Tuning a nanobody against the ribonuclease P protein component

The starting design is a 120-residue nanobody modelled on the ribonuclease P protein component of an unclassified member of the Enterobacteriaceae. Every structure and binding outcome here comes from computation, with nothing measured.

Target: MFSFNLTKNKRLITSDFNLIFKKSNKLNNLYFTILNKKNKIQYSRIGIIISKKIVRKIYIRNRFKRIIREYFRLNQYYFLNRDYIIILNNKNVLKINTFYFKRYLKNIWSSFKKKI

Starting nanobody: QVQLQESGGGLVQAGGSLRLSCAASGSIKVMVFAGWYRQAPGKEREQVAGILGHDHTEYADSVKGRFTISRDNDTVYLQMNSLKPEDTAVYYCAALYAENPDDDDADEYWGQGTQVTVSS

Modelled complex:
């Protein structure tokens, strides 16, 4: 029985970040970049990077992280089993509401959905 | 704090080459992105080249095929070939570091700049 909780082992650590930054696949849309790499485990893991210069207020960064983690938590078993890093590095993200934020978030992960 | 220091600027004849270096000190964080930027007198600062991680590069159209960005851990390079007088500018390196993998926030740091002058 799988769990929708985002447990500690489903978050990337520094060594995993370094491996992905060394070599990975990249996709991007208007607001997000996703780096990803095949892993050898039976589940996906997530890391999130948000620039303080682009999103200066910590409560906004924390809100964005919560939305991204919630989307991953609820959809993780529909994605290919990979390690993912989501990078938010476009200042214009502050000009869109939560509805469009979520649409671009779903869009960046759409290429990684498992086939039925 | 991270400090970035550029080197390798100078005076060169058109058609010549320069190699800029950007060394980071004081960092134990992961360098997520690094870029080279330039500003000519009376012009706005523009990105010349960028590298995401170690393997994803991008270039301004004006330098494609002539400039190459590369990275060795925390040192970033810009190889500039076939230099033109219009490449004359102050060149800056900048890098985005992850502060804490568990917190996933990133900070941007800038160097002080190095002058590149291309004579005709």
């Amino acid at each position: 029985m799988f769990s929708f909780n985002l447990t500690k082992n489903k978050r990337l650590i520094t060594s995993d970040f370094n491996l992905i930054f060394k070599k990975s696949n990249k996709l991007n849309n208007l607001y997000f970049t996703i780096l990803n790499k095949k892993n050898k485990i039976q589940y996906s893991r997530i890391g999130i990077i948000i620039s303080k210069k682009i999103v200066r207020k910590i409560y906004i960064r924390n809100r964005f992280k919560r939305i991204i983690r919630e989307y991953f938590r609820l959809n993780q078993y529909y994605f290919l089993n990979r390690d993912y890093i989501i990078i938010l590095n476009n200042k214009n993200v502050l000009k869109i509401n939560t509805f469009y934020f979520k649409r671009y978030l779903k869009n960046i992960w759409s290429s990684f959905k498992k086939k039925i | 704090q991270v400090q970035l220091q550029e080197s390798g600027g100078g005076l060169v004849q058109a058609g010549g080459s320069l190699r800029l270096s950007c060394a980071a000190s004081g960092s134990i964080k992961v360098m997520v992105f690094a870029g080279w930027y330039r500003q000519a007198p009376g012009k706005e600062r523009e990105q010349v080249a960028g590298i995401l991680g170690h393997d994803h590069t991008e270039y301004a159209d004006s330098v494609k095929g002539r400039f190459t960005i590369s990275r060795d851990n925390d040192t970033v390079y810009l190889q500039m070939n076939s230099l033109k007088p219009e490449d004359t500018a102050v060149y800056y390196c900048a890098a985005l570091y992850a502060e804490n993998p568990d917190d996933d926030d990133a900070d941007e740091y800038w160097g002080q700049g190095t002058q590149v002058t291309v004579s005709s």

Numbering runs sequentially along each chain, without an antibody scheme. The binder's CDR1 rests on target Phe21, and CDR2 follows the target from Phe21 to Lys26. An acidic CDR3 runs beside target Ile48 to Lys53 and also reaches Arg61, Lys65 and Arg69. Each trial mutates the parent, meaning the best design so far.

Trial 1. Should we worry about threonine in place of Asp55 and phenylalanine in place of Leu96? Result: yes, binding is predicted to worsen. In the parent, Asp55 meets target Lys23 and the Ser24 backbone, while Leu96 touches target Ser51. Lost charge or added bulk could be responsible, but the variant has no reliable pose to inspect.

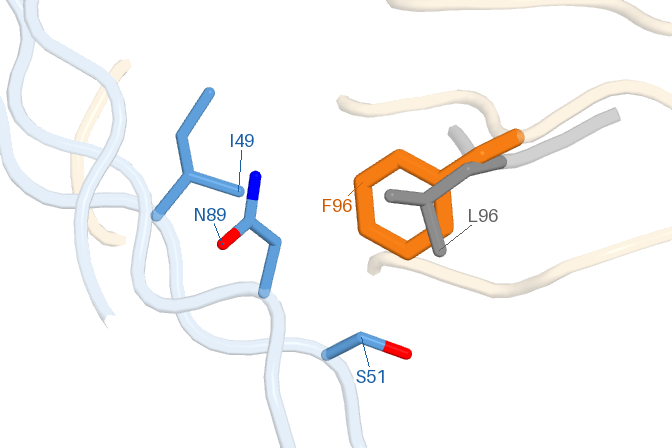
Phenylalanine in place of binder Leu96 near target Ile49, Ser51 and Asn89, with the old side chain gray, the new orange and the target blue. In every panel, a dashed line is a polar contact in that particular model; a bond that most other predictions lack is treated as absent in the text.

Trial 2. Can a variant with arginine in place of Asp105 and tryptophan in place of Glu108 out-bind the parent? Result: no, it is predicted to fall short. Asp105 forms salt bridges with target Arg61 and Lys65, and Glu108 with target Lys53. The new pose is uncertain, but arginine plausibly repels these basic neighbors.

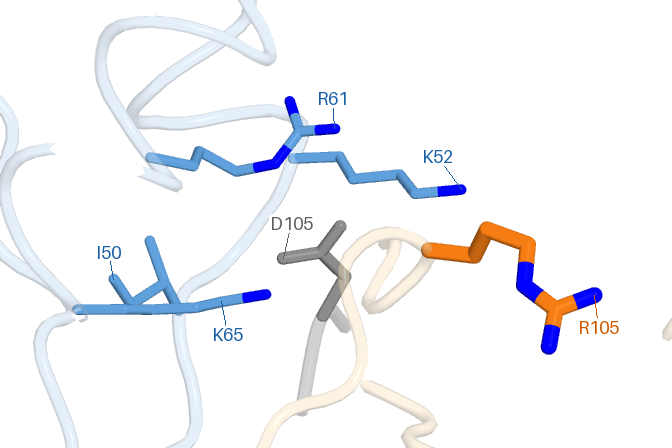
Arginine in place of binder Asp105, overlaid on the parent's pose near target Lys52, Arg61 and Lys65.

Trial 3. We need to at least match the parent. Do asparagine in place of Glu99 and tyrosine in place of Asp107 clear that bar? Result: no, the prediction falls far short, with no dependable pose. Both acids pair with target Lys52, so neutralizing them together may leave its charge uncompensated.

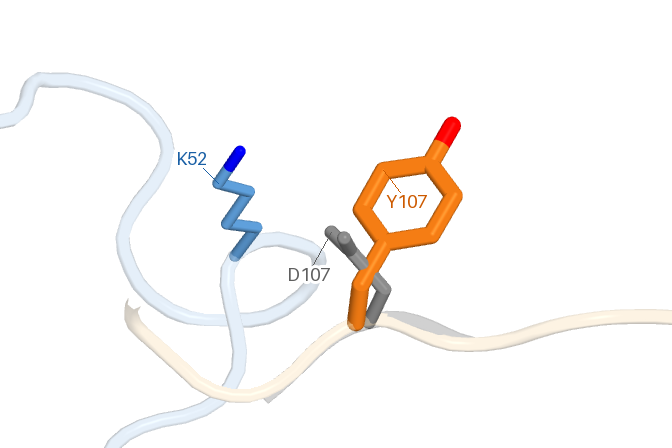
Tyrosine in place of binder Asp107 beside target Lys52.

Trial 4. Does the nanobody bind better with methionine in place of Glu99 and arginine in place of Ala106? Result: no, worse, by prediction. Ala106 hydrogen-bonds backbone to backbone with target Ile50 and Lys52. The variant's placement is unclear, but trading an acid for a base around that lysine probably costs attraction.

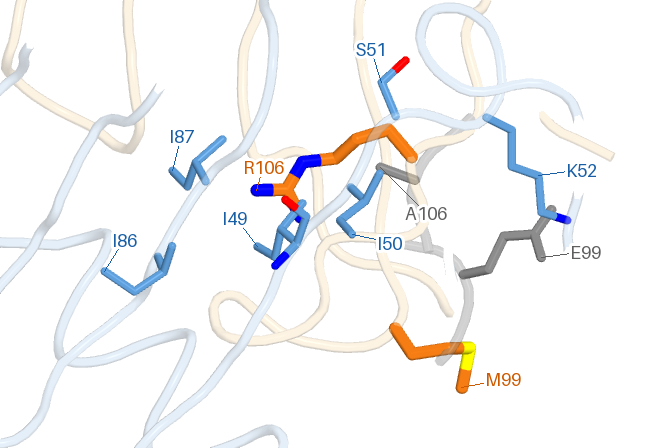
Methionine and arginine in place of binder Glu99 and Ala106, overlaid on the parent's pose near target Ile49 to Lys52.

Trial 5. Is binding better with phenylalanine in place of Leu52 and histidine in place of Asp104, or not? Result: not, it is predicted to be far worse. Leu52 nestles against target Lys26, Leu35 and Ile87, and Asp104 pairs with target Arg69. Without a settled pose, crowding and a lost salt bridge are both possible explanations.

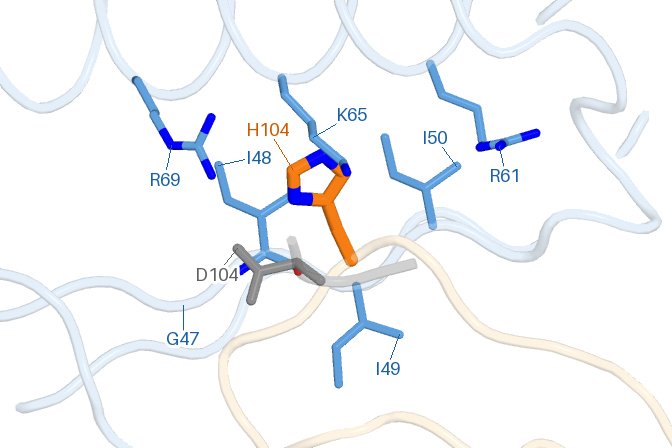
Histidine in place of binder Asp104, overlaid on the parent's pose near target Ile48, Lys65 and Arg69.

Trial 6. Might serine in place of Asp103 and lysine in place of Asp105 wreck binding? Result: yes, a large loss is predicted, and no clear pose emerges. Asp103 bonds to target Lys65 through its backbone, which serine could also do. The likelier problem is again a positive charge facing target Arg61 and Lys65.

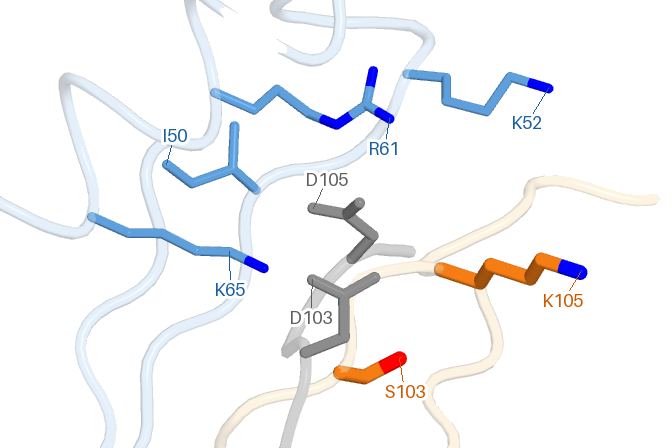
Serine and lysine in place of binder Asp103 and Asp105 near target Arg61 and Lys65.

Trial 7. Can tyrosine in place of His54 and glycine in place of Asp55 beat the parent? Result: no, predicted binding is far weaker. The original pair hydrogen-bonds to the target backbone at Phe21 and Ser24. A larger ring and a flexible glycine may unsettle this turn, though the modelled pose is too uncertain to tell.

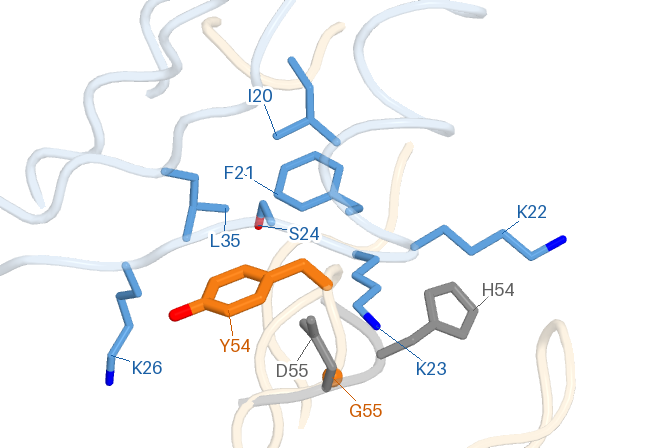
Tyrosine and glycine in place of binder His54 and Asp55, overlaid on the parent's pose near target Phe21 to Ser24.

Trial 8. Do valine in place of Pro101 and tryptophan in place of Asp107 at least equal the parent? Result: no, they are predicted to fall well below it. Pro101 lies on target Thr14 and Phe17, and valine is similarly small and nonpolar. Tryptophan in place of an acid beside target Lys52 is more drastic, but no trustworthy pose supports blaming either.

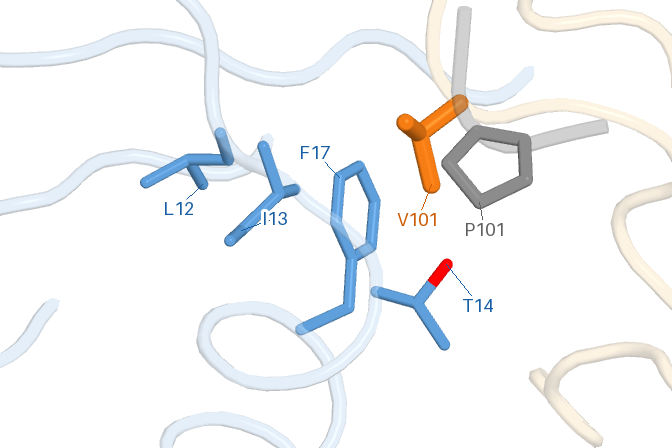
Valine in place of binder Pro101 near target Ile13, Thr14 and Phe17.

Trial 9. Is the target bound better with isoleucine in place of Val30 and tryptophan in place of His56? Result: no, the computed binding is much worse, and the pose unresolved. Isoleucine adds just one carbon near target Phe21. Tryptophan may be too large to preserve the histidine's hydrogen bond to the target's Ser24 backbone.

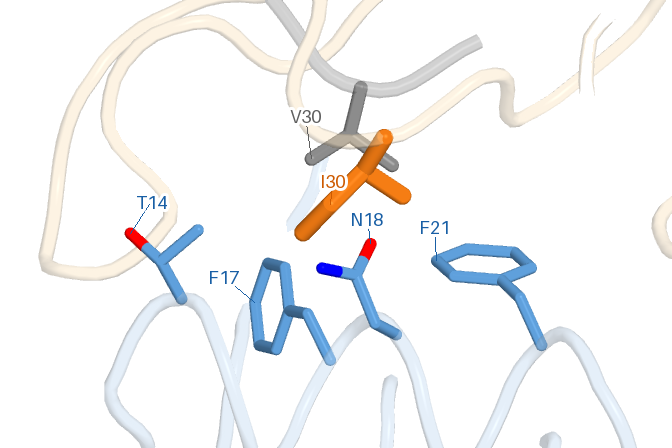
Isoleucine in place of binder Val30 near target Thr14, Phe17 and Phe21.

Trial 10. Do phenylalanine in place of Val32 and glutamate in place of His56 improve binding, or not? Result: not, a steep decline is predicted, without a convincing pose. Val32 fits against target Phe21 and Ile49, where a ring may lack room. Glutamate's side chain also cannot donate a hydrogen bond to the target's Ser24 backbone.

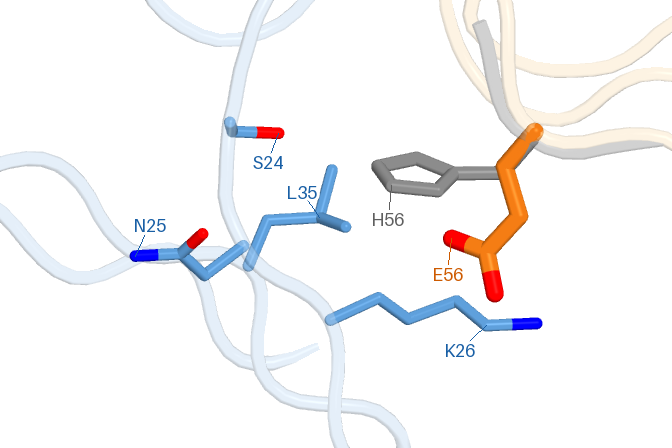
Glutamate in place of binder His56, overlaid on the parent's pose near target Ser24 and Lys26.

Trial 11. Should glutamate in place of Asp104 and aspartate in place of Glu108 worry us? Result: no, they are predicted to enhance binding greatly. Glu104 keeps the aspartate's contacts, including the salt bridge with target Arg69. The shorter Asp108 gives up a salt bridge with target Lys53 but hydrogen-bonds to target Ser51. Keeping charge while adjusting reach seems to suit this surface, and both mutations carry forward.

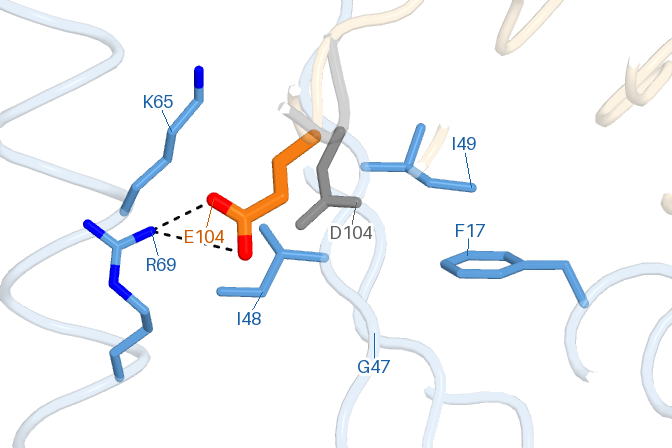
Glutamate in place of binder Asp104 near target Ile48, Lys65 and Arg69.

Trial 12. Can isoleucine in place of Val30 and leucine in place of Ala98 out-bind this new parent? Result: yes, by a wide predicted margin. Ile30 extends from target Phe21 to Thr14 and Phe17. Leu98 reaches target Phe17 and Ile49, where alanine has no steady contact. Fuller hydrophobic packing probably outweighs the lost salt bridge between binder Asp107 and target Lys52. Both mutations stay, and tryptophan now looks the likelier culprit in trial 9.

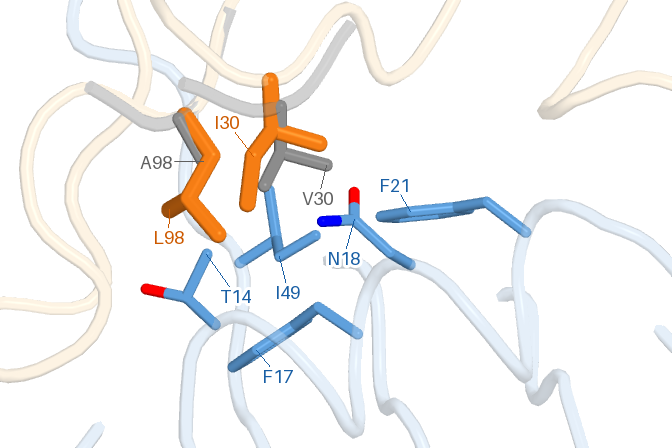
Isoleucine and leucine in place of binder Val30 and Ala98 near target Phe17, Phe21 and Ile49.

Trial 13. Do isoleucine in place of Leu52 and alanine in place of Pro101 meet the parent's standard? Result: yes, they roughly match it in the prediction. Ile52 holds target Leu35 but loses Lys26 and Ile87, while Ala101 still touches target Thr14 and Phe17. These modest nonpolar swaps appear tolerated, but the parent is unchanged.

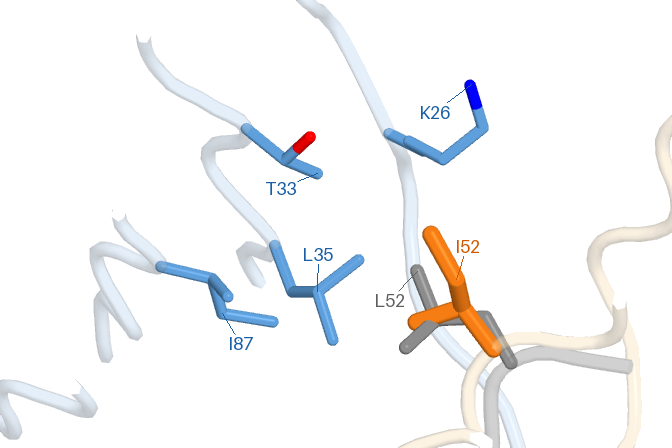
Isoleucine in place of binder Leu52 near target Lys26, Leu35 and Ile87.

Trial 14. Does binding improve with serine in place of Leu98 and leucine in place of Asp108? Result: no, it is predicted to be far worse. Ser98 lets go of target Phe17 and Ile49. Leu108 still touches target Lys53 but cannot make the side-chain hydrogen bond to Ser51. Either loss could matter.

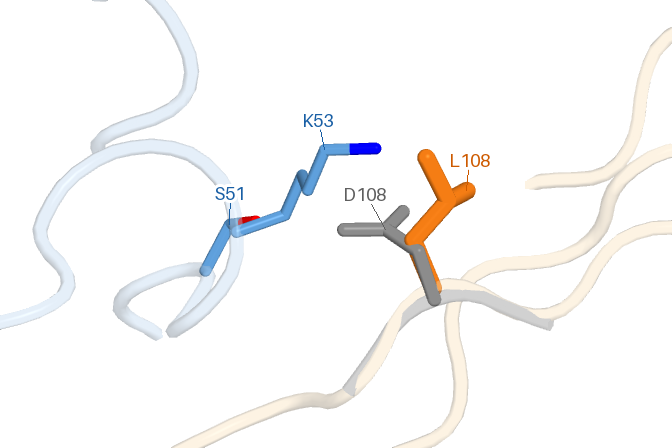
Leucine in place of binder Asp108 near target Ser51 and Lys53.

Trial 15. Is binding better after valine in place of Pro101 and threonine in place of Asp103, or not? Result: better, according to the prediction. Val101 adds target Ile13 to its contacts with Thr14 and Phe17, and Thr103 retains the backbone bond to target Lys65. The wider packing may help, even as binder Asp105 loses target Arg61. Both mutations are kept, suggesting valine is not the main trouble in trial 8.

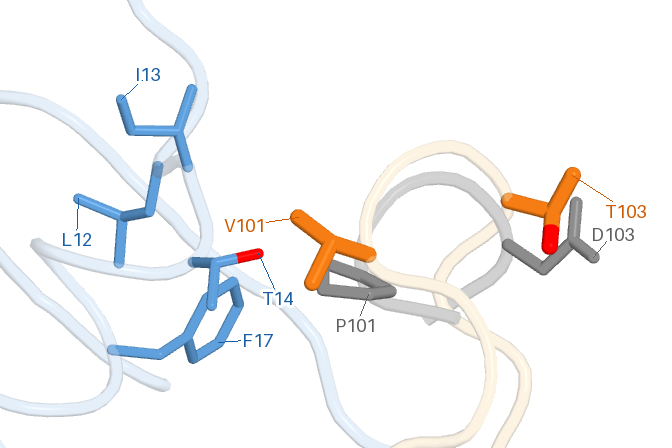
Valine and threonine in place of binder Pro101 and Asp103, with target Ile13, Thr14 and Phe17.

Trial 16. Could glutamine in place of Leu52 and tyrosine in place of Gly53 spoil binding? Result: yes, it is predicted to worsen sharply. Tyr53 takes over the leucine's contacts with target Lys26, Leu35 and Ile87, while Gln52 only grazes Lys26. Binder His54 and Asp55 lose contacts with target Lys22 to Ser24, so the ring may fill the site at the turn's expense.

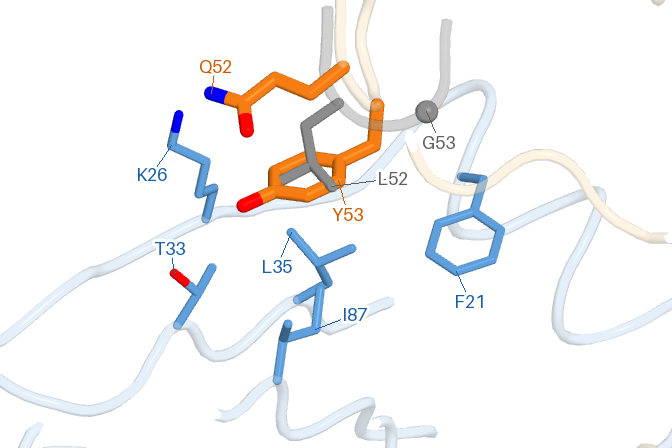
Glutamine and tyrosine in place of binder Leu52 and Gly53 near target Phe21, Lys26, Leu35 and Ile87.

Trial 17. Can proline in place of Leu98 and valine in place of Ala106 outdo the parent? Result: no, the prediction is far poorer. Val106 gains packing against target Ile49 and Ser51, but Pro98 abandons target Phe17. That loss, or proline's constraint on the loop, may outweigh the gain.

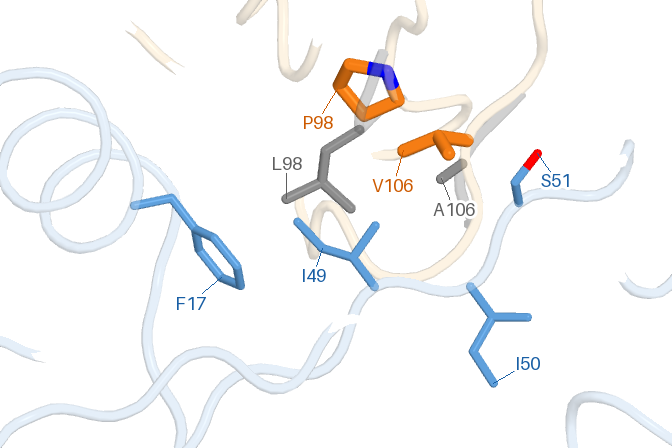
Proline and valine in place of binder Leu98 and Ala106 near target Phe17, Ile49 and Ser51.

Trial 18. Are valine in place of Leu52 and serine in place of Gly53 at least as good as the parent? Result: no, they are predicted to miss by a long way. Val52 no longer reaches target Ile87, and Ser53 merely brushes target Phe21 and Lys22. Neighboring CDR2 hydrogen bonds to target Phe21 and Ser24 disappear. Since Ile52 loses Ile87 in trial 13 without a net penalty, the turn may depend on glycine's flexibility.

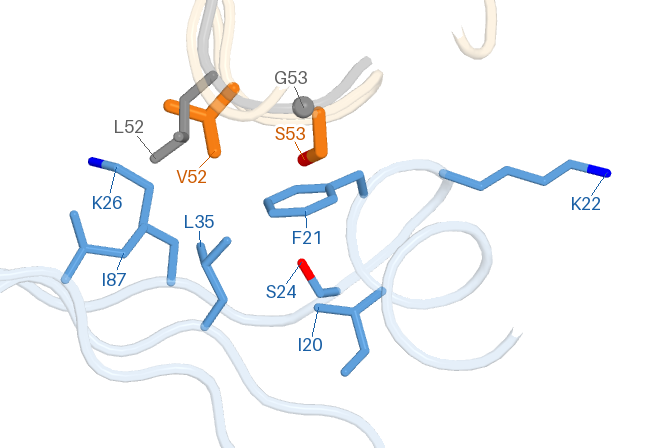
Valine and serine in place of binder Leu52 and Gly53 near target Phe21, Ser24 and Leu35.

Trial 19. Does the nanobody bind better with tyrosine in place of both Leu96 and Leu98? Result: no, far worse in the model. Tyr98 contacts target Phe17, Ile49 and the Ile48 backbone, while Tyr96 only skims target Ser51, Ile54 and Asn89. Binder Ile30 loses target Phe17 and binder Val101 loses target Ile13, hinting that the rings displace their neighbors.

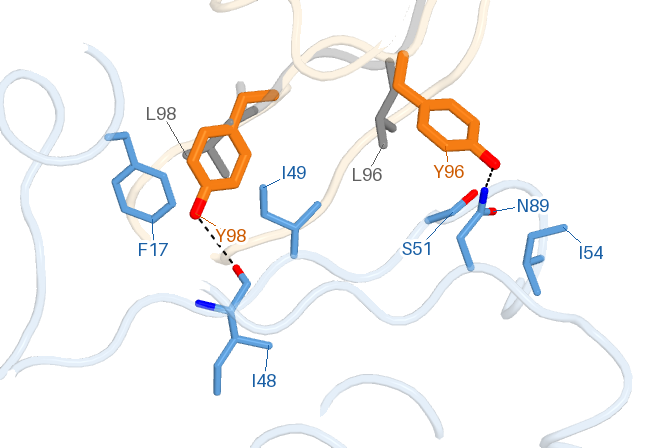
Tyrosines in place of binder Leu96 and Leu98 near target Phe17, Ile49 and Ser51.

The best design comes from trial 15 and carries Ile30, Leu98, Val101, Thr103, Glu104 and Asp108. It is predicted to bind far better than the start, with a confidently modelled interface.

Final nanobody: QVQLQESGGGLVQAGGSLRLSCAASGSIKIMVFAGWYRQAPGKEREQVAGILGHDHTEYADSVKGRFTISRDNDTVYLQMNSLKPEDTAVYYCAALYLENVDTEDADDYWGQGTQVTVSS

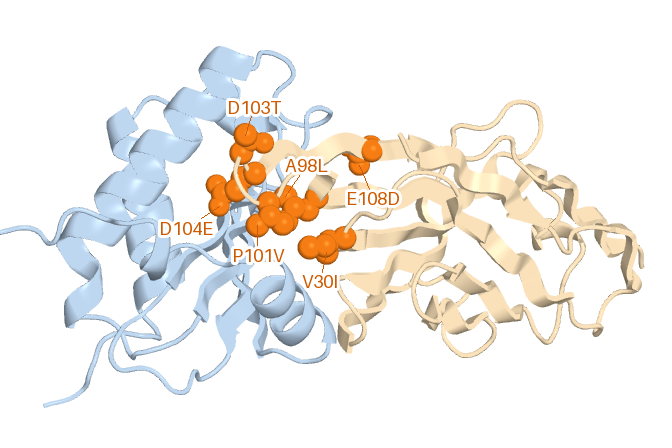
The final complex, with the target pale blue, the binder pale orange and the mutated side chains as orange spheres.

What does this target want? Because the mutations come in pairs, individual preferences remain inferences. The predictions favor aliphatic side chains at binder positions 30, 32, 98 and 101, covering target Ile13, Thr14, Phe17, Phe21 and Ile49. In CDR2 they favor leucine or isoleucine at 52 against target Leu35, followed by Gly53, His54, Asp55 and His56, the turn that hydrogen-bonds to the target backbone.

In CDR3 they favor glutamate at 104 for target Arg69 and aspartate at 108 for target Ser51 and Lys53, with Ala106 bonding to the target's Lys52 backbone. Binder position 103 can do without its charge. The predictions discourage positive residues at binder 105 or 106, serine or proline at 98, and replacing Gly53. They also discourage new aromatic rings at this interface, since every variant that adds one is predicted to bind worse.